User: Which surface of the gammaproteobacterial cell division protein ZapA does this antibody Fv cover?

The target: MSDSSMNVHVTIMDKDYQIACPPSEREALHRAAEELDDRMRVIRSSGNVIGLERIAVMTALNLCYELQQTKGHGQNSSKASTEALQRMMEKLGSALSED

The starting design: VH: EVQLQESGPSLVKPSQTLSLTCSVTGDSITRRRQSWIRKFPGNKLEYMGYIDSDGDTGYHPSLKSRISITRDTSKNQHYLQLSSVTTEDTATYYCANDRMKYWGEGTLVTVSA VL: DIVLTQSPATLSVTPGDSVSLSCRASQSVSDYIHWYQQKSHESPRLLIKYASELVSGIPSRFSGSGSGTDFTLSINSVETEDFGMYFCQQSKSSLTTFGGGTKLEIK

Expert: It covers a charged helical face of ZapA, from Arg26 to Ser45, plus nearby strand and loop residues between Val8 and Asp16. Numbering is sequential along each chain, without an antibody numbering scheme. The structures and every gain or loss in binding are computed, with no measurement to confirm them.

User: The first step is VL Y32F. Tyr32 packs against ZapA's His9, Val10 and His30 and hydrogen-bonds to the backbone of His9 and Thr11. What happens?

Expert: Predicted binding is greatly reduced, and no reliable pose emerges. Phenylalanine lacks the hydroxyl, which may be an important anchor in this starting context. The starting design remains the current lead.

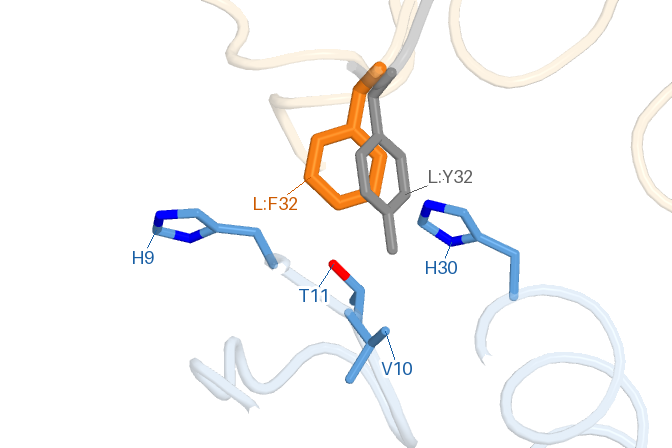
VL Y32F is overlaid on the earlier pose near ZapA's His9, Val10, Thr11 and His30, with the old side chain gray, the new one orange and target residues blue. The close-ups each come from a single predicted structure, whose polar contacts are dashed; the discussion ignores those that don't recur across predictions.

User: What about VL E53I? Glu53 rests against ZapA's Glu27, a like charge.

Expert: It comes out ahead in the prediction and becomes the current lead. Ile53 lies against the target's Arg26 and Glu27, probably removing the repulsion while covering the nonpolar stems of those side chains.

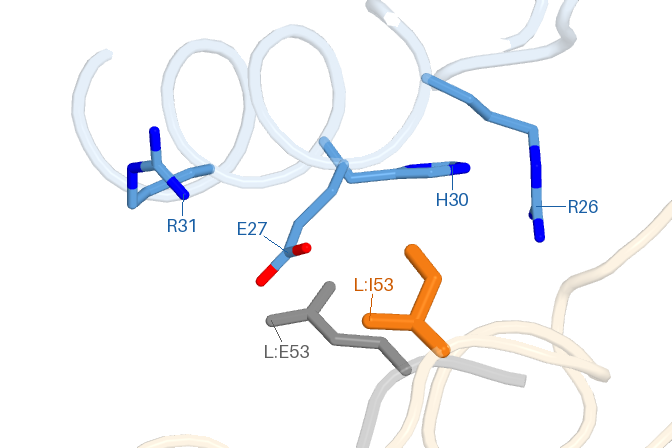
VL E53I is shown with ZapA's Arg26, Glu27, His30 and Arg31.

User: And VL Y32F + S52D? Tyr32 now touches ZapA's Val10, Thr11 and His30, with a hydrogen bond to the Thr11 backbone, while Ser52 hydrogen-bonds to its Arg26.

Expert: The pair is favored by the calculation, and both mutations enter the current lead. Phe32 contacts the target's His9 and Val10, and Asp52 forms a salt bridge with its Arg26. That bridge, perhaps helped by Ile53, may make the hydroxyl dispensable, but neither mutation is tested alone on this background.

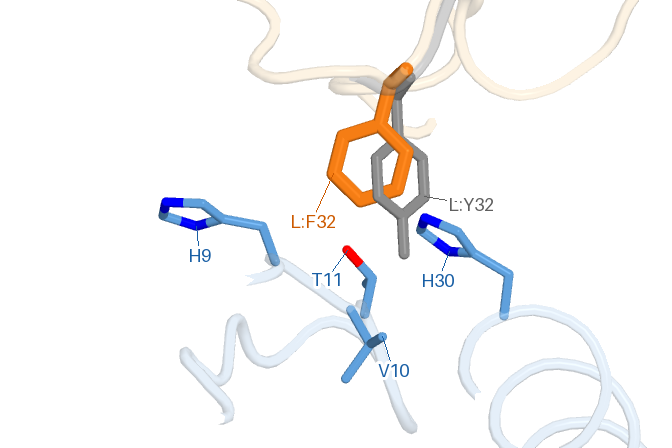
VL Y32F is shown with ZapA's His9, Val10, Thr11 and His30.

User: VL Asp31 has a salt bridge to ZapA's Arg26 and a hydrogen bond to its His30. How does D31V fare?

Expert: It is predicted to weaken binding sharply and is dropped. The model cannot place the complex with confidence, plausibly because valine can make neither polar interaction.

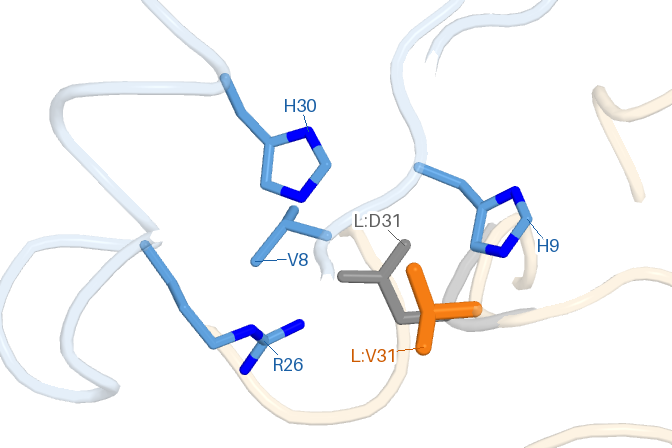
VL D31V is shown with ZapA's Val8, His9, Arg26 and His30.

User: VH Arg31 only grazes ZapA's Asp38 and Val42. What does R31M do?

Expert: Predicted binding is essentially unchanged, so the current lead stays. Met31 settles against the target's Val42, which suggests that this position has little need for a charge.

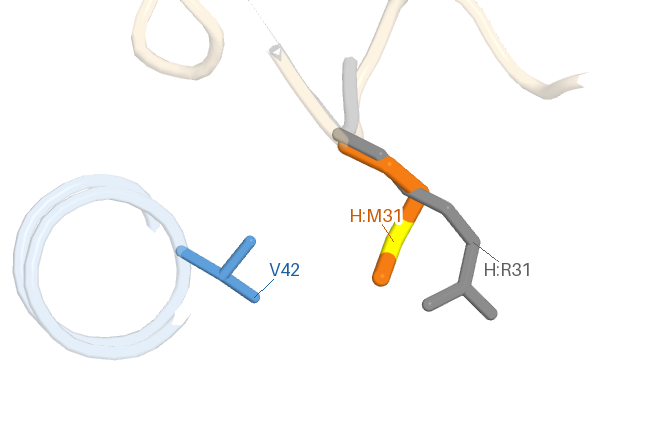
VH R31M is shown with ZapA's Val42.

User: What about VH S53E, where the serine sits against ZapA's Arg41?

Expert: Predicted binding is improved, and this becomes the current lead. Glu53 packs against the target's Arg41 and Ser45 and forms salt bridges with its Arg41 and Arg44. A longer, acidic side chain likely suits this basic patch.

The neighbors adjust too. The VH Thr30 backbone gains a hydrogen bond to ZapA's Ser45, while VH Asp54 loses touch with that serine. VH Arg31 meets the target's Val42, and VH Arg33 pairs with its Asp14.

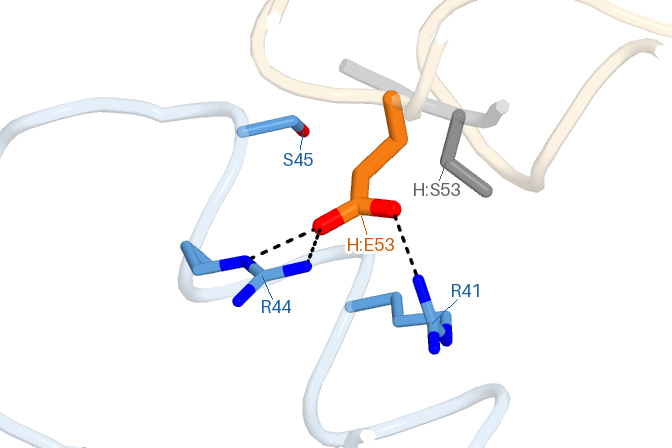
VH S53E is shown with ZapA's Arg41, Arg44 and Ser45.

User: Suppose VL Asp31, still bonded to ZapA's Arg26 and His30, is lengthened by D31E?

Expert: The mutation is predicted to be harmless but no better, and is not kept. Glu31 preserves both bonds, packs against the target's His30 and adds a hydrogen bond to its His9 backbone. Given the valine result, the carboxylate seems to matter more than its reach.

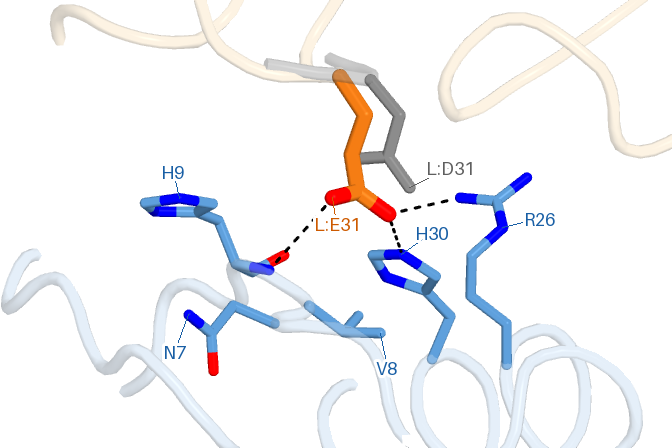
VL D31E is shown with ZapA's Asn7, Val8, His9, Arg26 and His30.

User: VH Asp98 lies near a like charge, ZapA's Asp38. How does D98H do?

Expert: It comes out level in the prediction, so Asp98 stays. His98 leans on the target's Arg41, and VH Arg99 gains a salt bridge to its Glu34. The contacts do not explain why these apparent gains bring no advantage.

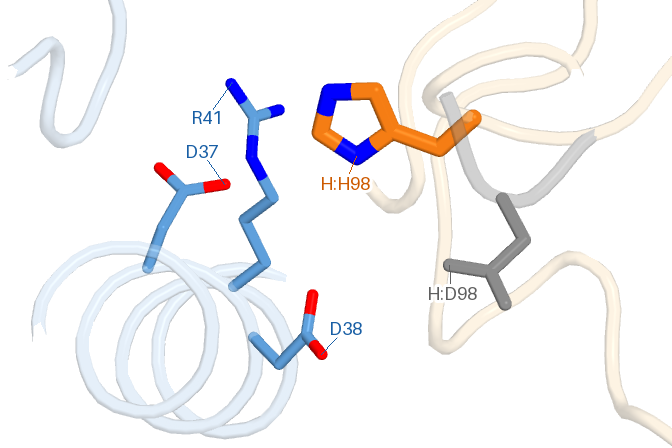
VH D98H is shown with ZapA's Asp37, Asp38 and Arg41.

User: What of VH R31T + VL S30Y? The arginine touches ZapA's Val42 and the serine its His9.

Expert: The calculation has no real preference, and neither mutation is adopted. VH Thr31 and VL Tyr30 keep the same partners, so both positions appear to accept side chains of quite different size.

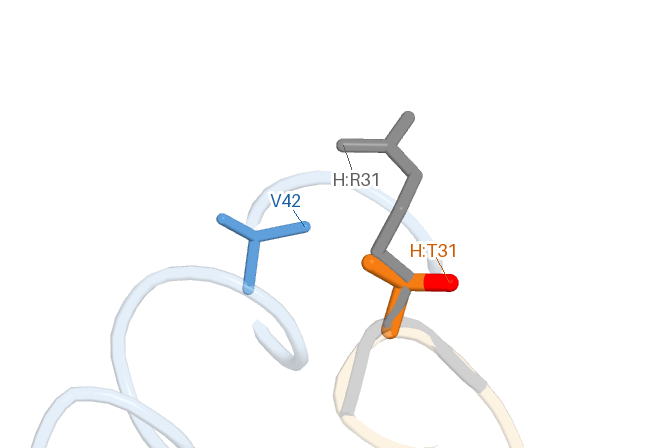
VH R31T is shown with ZapA's Val42.

User: VL Ile53 packs against ZapA's Glu27. What happens with I53G?

Expert: It falls far behind in the prediction, with no dependable pose, and Ile53 is retained. Glycine removes the packing surface and may loosen the loop. Even the original glutamate supports a modelled complex, so having a side chain here appears important.

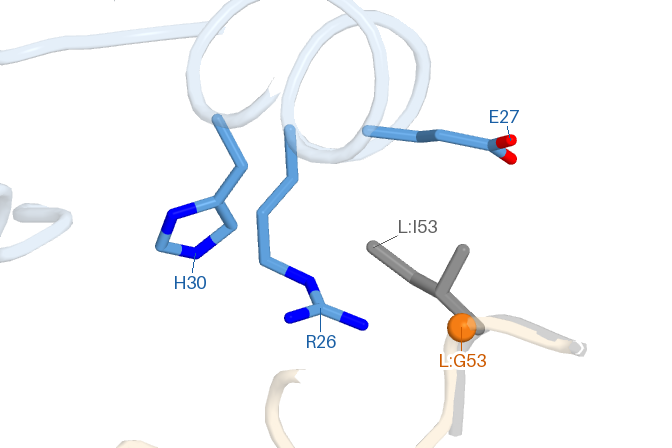
VL I53G is overlaid on the earlier pose near ZapA's Arg26, Glu27 and His30.

User: And VH T30A, where the threonine's backbone hydrogen-bonds to ZapA's Ser45?

Expert: Predicted binding stays about the same, as alanine keeps that bond. A backbone contact presumably asks little of the side chain. The current lead keeps Thr30.

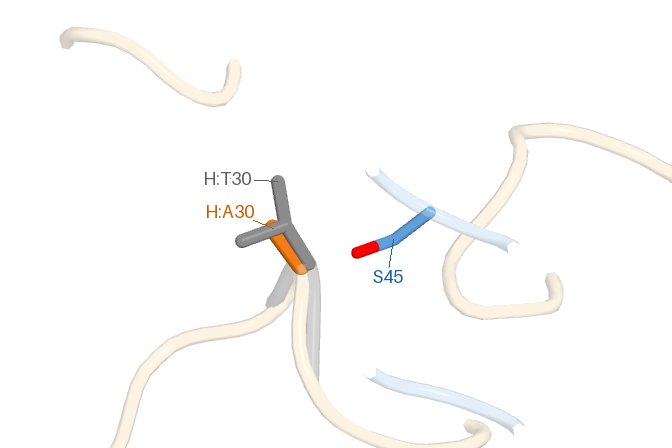
VH T30A is shown with ZapA's Ser45.

User: Consider VH R99P + VL S30I. Arg99 forms salt bridges with ZapA's Asp37 and Asp38, packs against its Glu34 and hydrogen-bonds to that residue's backbone. Ser30 touches the target's His9.

Expert: The pair is strongly disfavored by the calculation and set aside. VL Ile30 still touches the target's His9, but VH Pro99 makes no lasting contact. VH Thr30 loses its bond to ZapA's Ser45, and VH Arg33 parts from its Asp14 and Arg41. VH Arg31 and Arg32 now approach that target arginine, the former bonding through backbone and the latter bringing a like charge close.

Losing the Arg99 network is the likelier cause, and proline may also distort the loop, but this step does not separate the mutations.

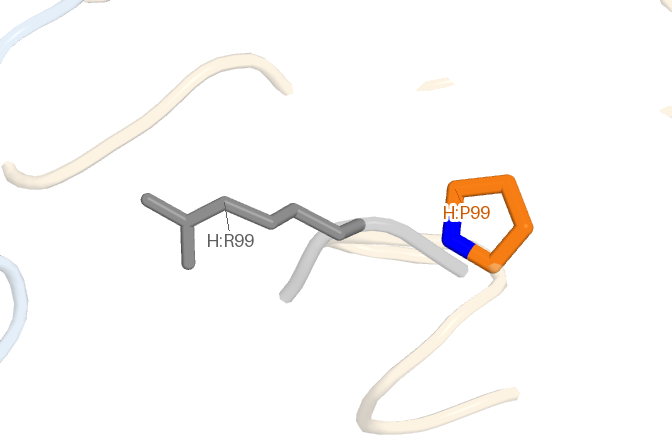
VH R99P is shown with the old binder overlaid on the new pose and no target residue close enough to draw.

User: What about VH R31L + R33G? Arg31 contacts ZapA's Val42, while Arg33 has a salt bridge to its Asp14 and sits near its Arg41.

Expert: Together they are predicted to be very harmful, leaving no trustworthy pose, so both arginines stay. Since VH position 31 tolerates methionine and threonine, suspicion falls on R33G, which removes a salt bridge and adds flexibility. It is not tested alone, however.

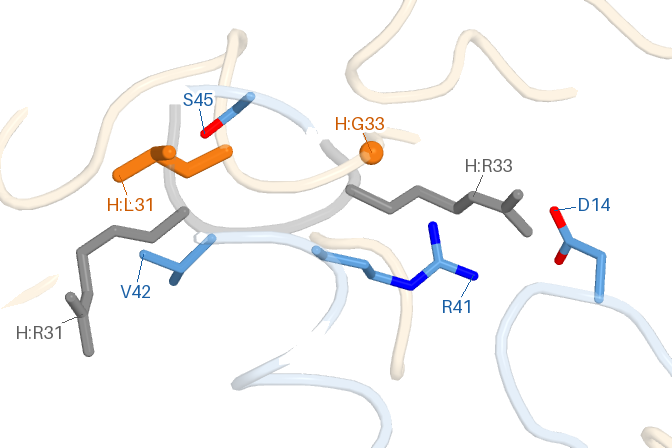
VH R31L + R33G is shown with ZapA's Asp14, Arg41, Val42 and Ser45.

User: VL Ser94 just brushes ZapA's Asp14. What does S94T change?

Expert: Predicted binding hardly moves, and the mutation is not carried forward. Thr94 makes the same marginal contact, so its extra methyl group probably finds little to engage.

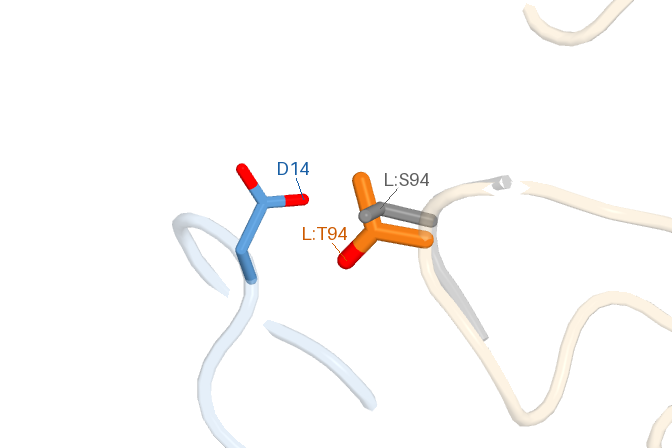
VL S94T is shown with ZapA's Asp14.

User: How about VL Y50W + I53L? Tyr50 packs against ZapA's His30 and Glu34, hydrogen-bonds to that glutamate and has a backbone hydrogen bond with the target's Arg26. Ile53 touches its Glu27.

Expert: This variant comes out far behind in the prediction, and the current lead stands. The pose shifts: Trp50 lies against ZapA's Arg31, Glu34 and Glu35 and hydrogen-bonds to its Asp38, while Leu53 moves to its Asp38 and Val42. VH Arg99 gains a salt bridge to the target's Glu34. The bulkier ring may not fit the tyrosine's site, though the reshaped side chain at VL position 53 could contribute.

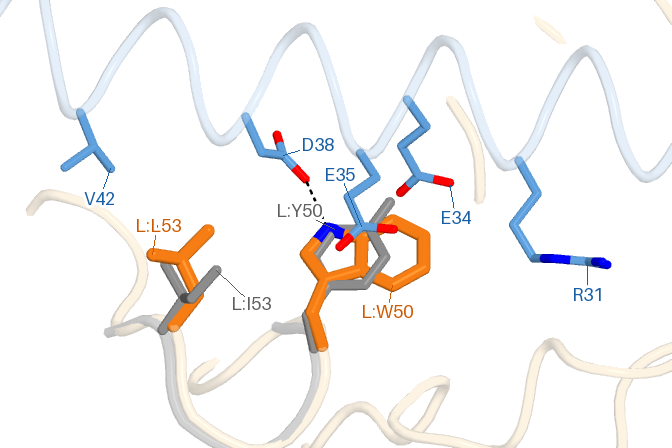
VL Y50W + I53L is shown with the old binder overlaid on the new pose, near ZapA's Arg31, Glu34, Glu35, Asp38 and Val42.

User: VL Leu54 has no persistent contact with ZapA. What does L54R do?

Expert: It is predicted to be neutral and is not kept. Arg54 does not engage the target either, so its charge probably has no partner within reach.

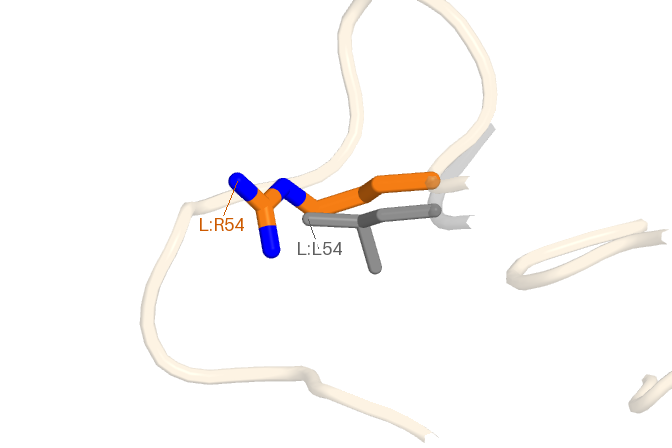
VL L54R is shown with no target residue close enough to draw.

User: Which design is best overall?

Expert: The one carrying VL Y32F + S52D + E53I and VH S53E. Its predicted binding is greatly improved over the start, and its interface is modelled with confidence.

Its sequence: VH: EVQLQESGPSLVKPSQTLSLTCSVTGDSITRRRQSWIRKFPGNKLEYMGYIDEDGDTGYHPSLKSRISITRDTSKNQHYLQLSSVTTEDTATYYCANDRMKYWGEGTLVTVSA VL: DIVLTQSPATLSVTPGDSVSLSCRASQSVSDFIHWYQQKSHESPRLLIKYADILVSGIPSRFSGSGSGTDFTLSINSVETEDFGMYFCQQSKSSLTTFGGGTKLEIK

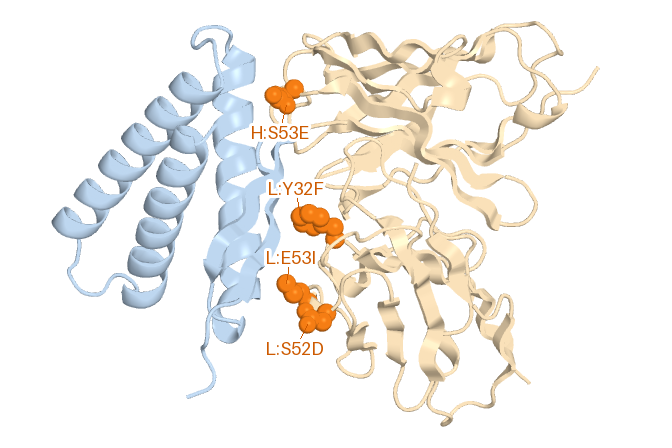
The whole final complex shows ZapA in pale blue and the binder in pale orange, with side chains that differ from the start as orange spheres.

User: What does this target want from a binder?

Expert: The predictions favor matching charges patch by patch. ZapA's Arg26 takes acidic partners at VL 31 and 52, and its Arg41 and Arg44 take an acidic cluster at VH 52, 53 and 54. The target's Asp37 and Asp38 pair with VH Arg99, and its Asp14 with VH Arg33. VH Arg32, VL Lys49 and VL Lys92 add modelled salt bridges to ZapA's Asp38, Glu34 and Asp16, though their importance is untested.

For packing, the predictions favor isoleucine at VL 53 against the target's Glu27 and keeping VL Tyr50 against its His30 and Glu34. An aromatic ring at VL 32 covers the target's His9 and Val10, with phenylalanine favored only alongside VL Asp52 and Ile53. VH 30, 31 and 98 and VL 30, 54 and 94 show some tolerance for change.

The calculation argues against glutamate or glycine at VL 53 and valine at VL 31. Less certainly, because those mutations come in pairs, it also disfavors tryptophan at VL 50, glycine at VH 33 and proline at VH 99.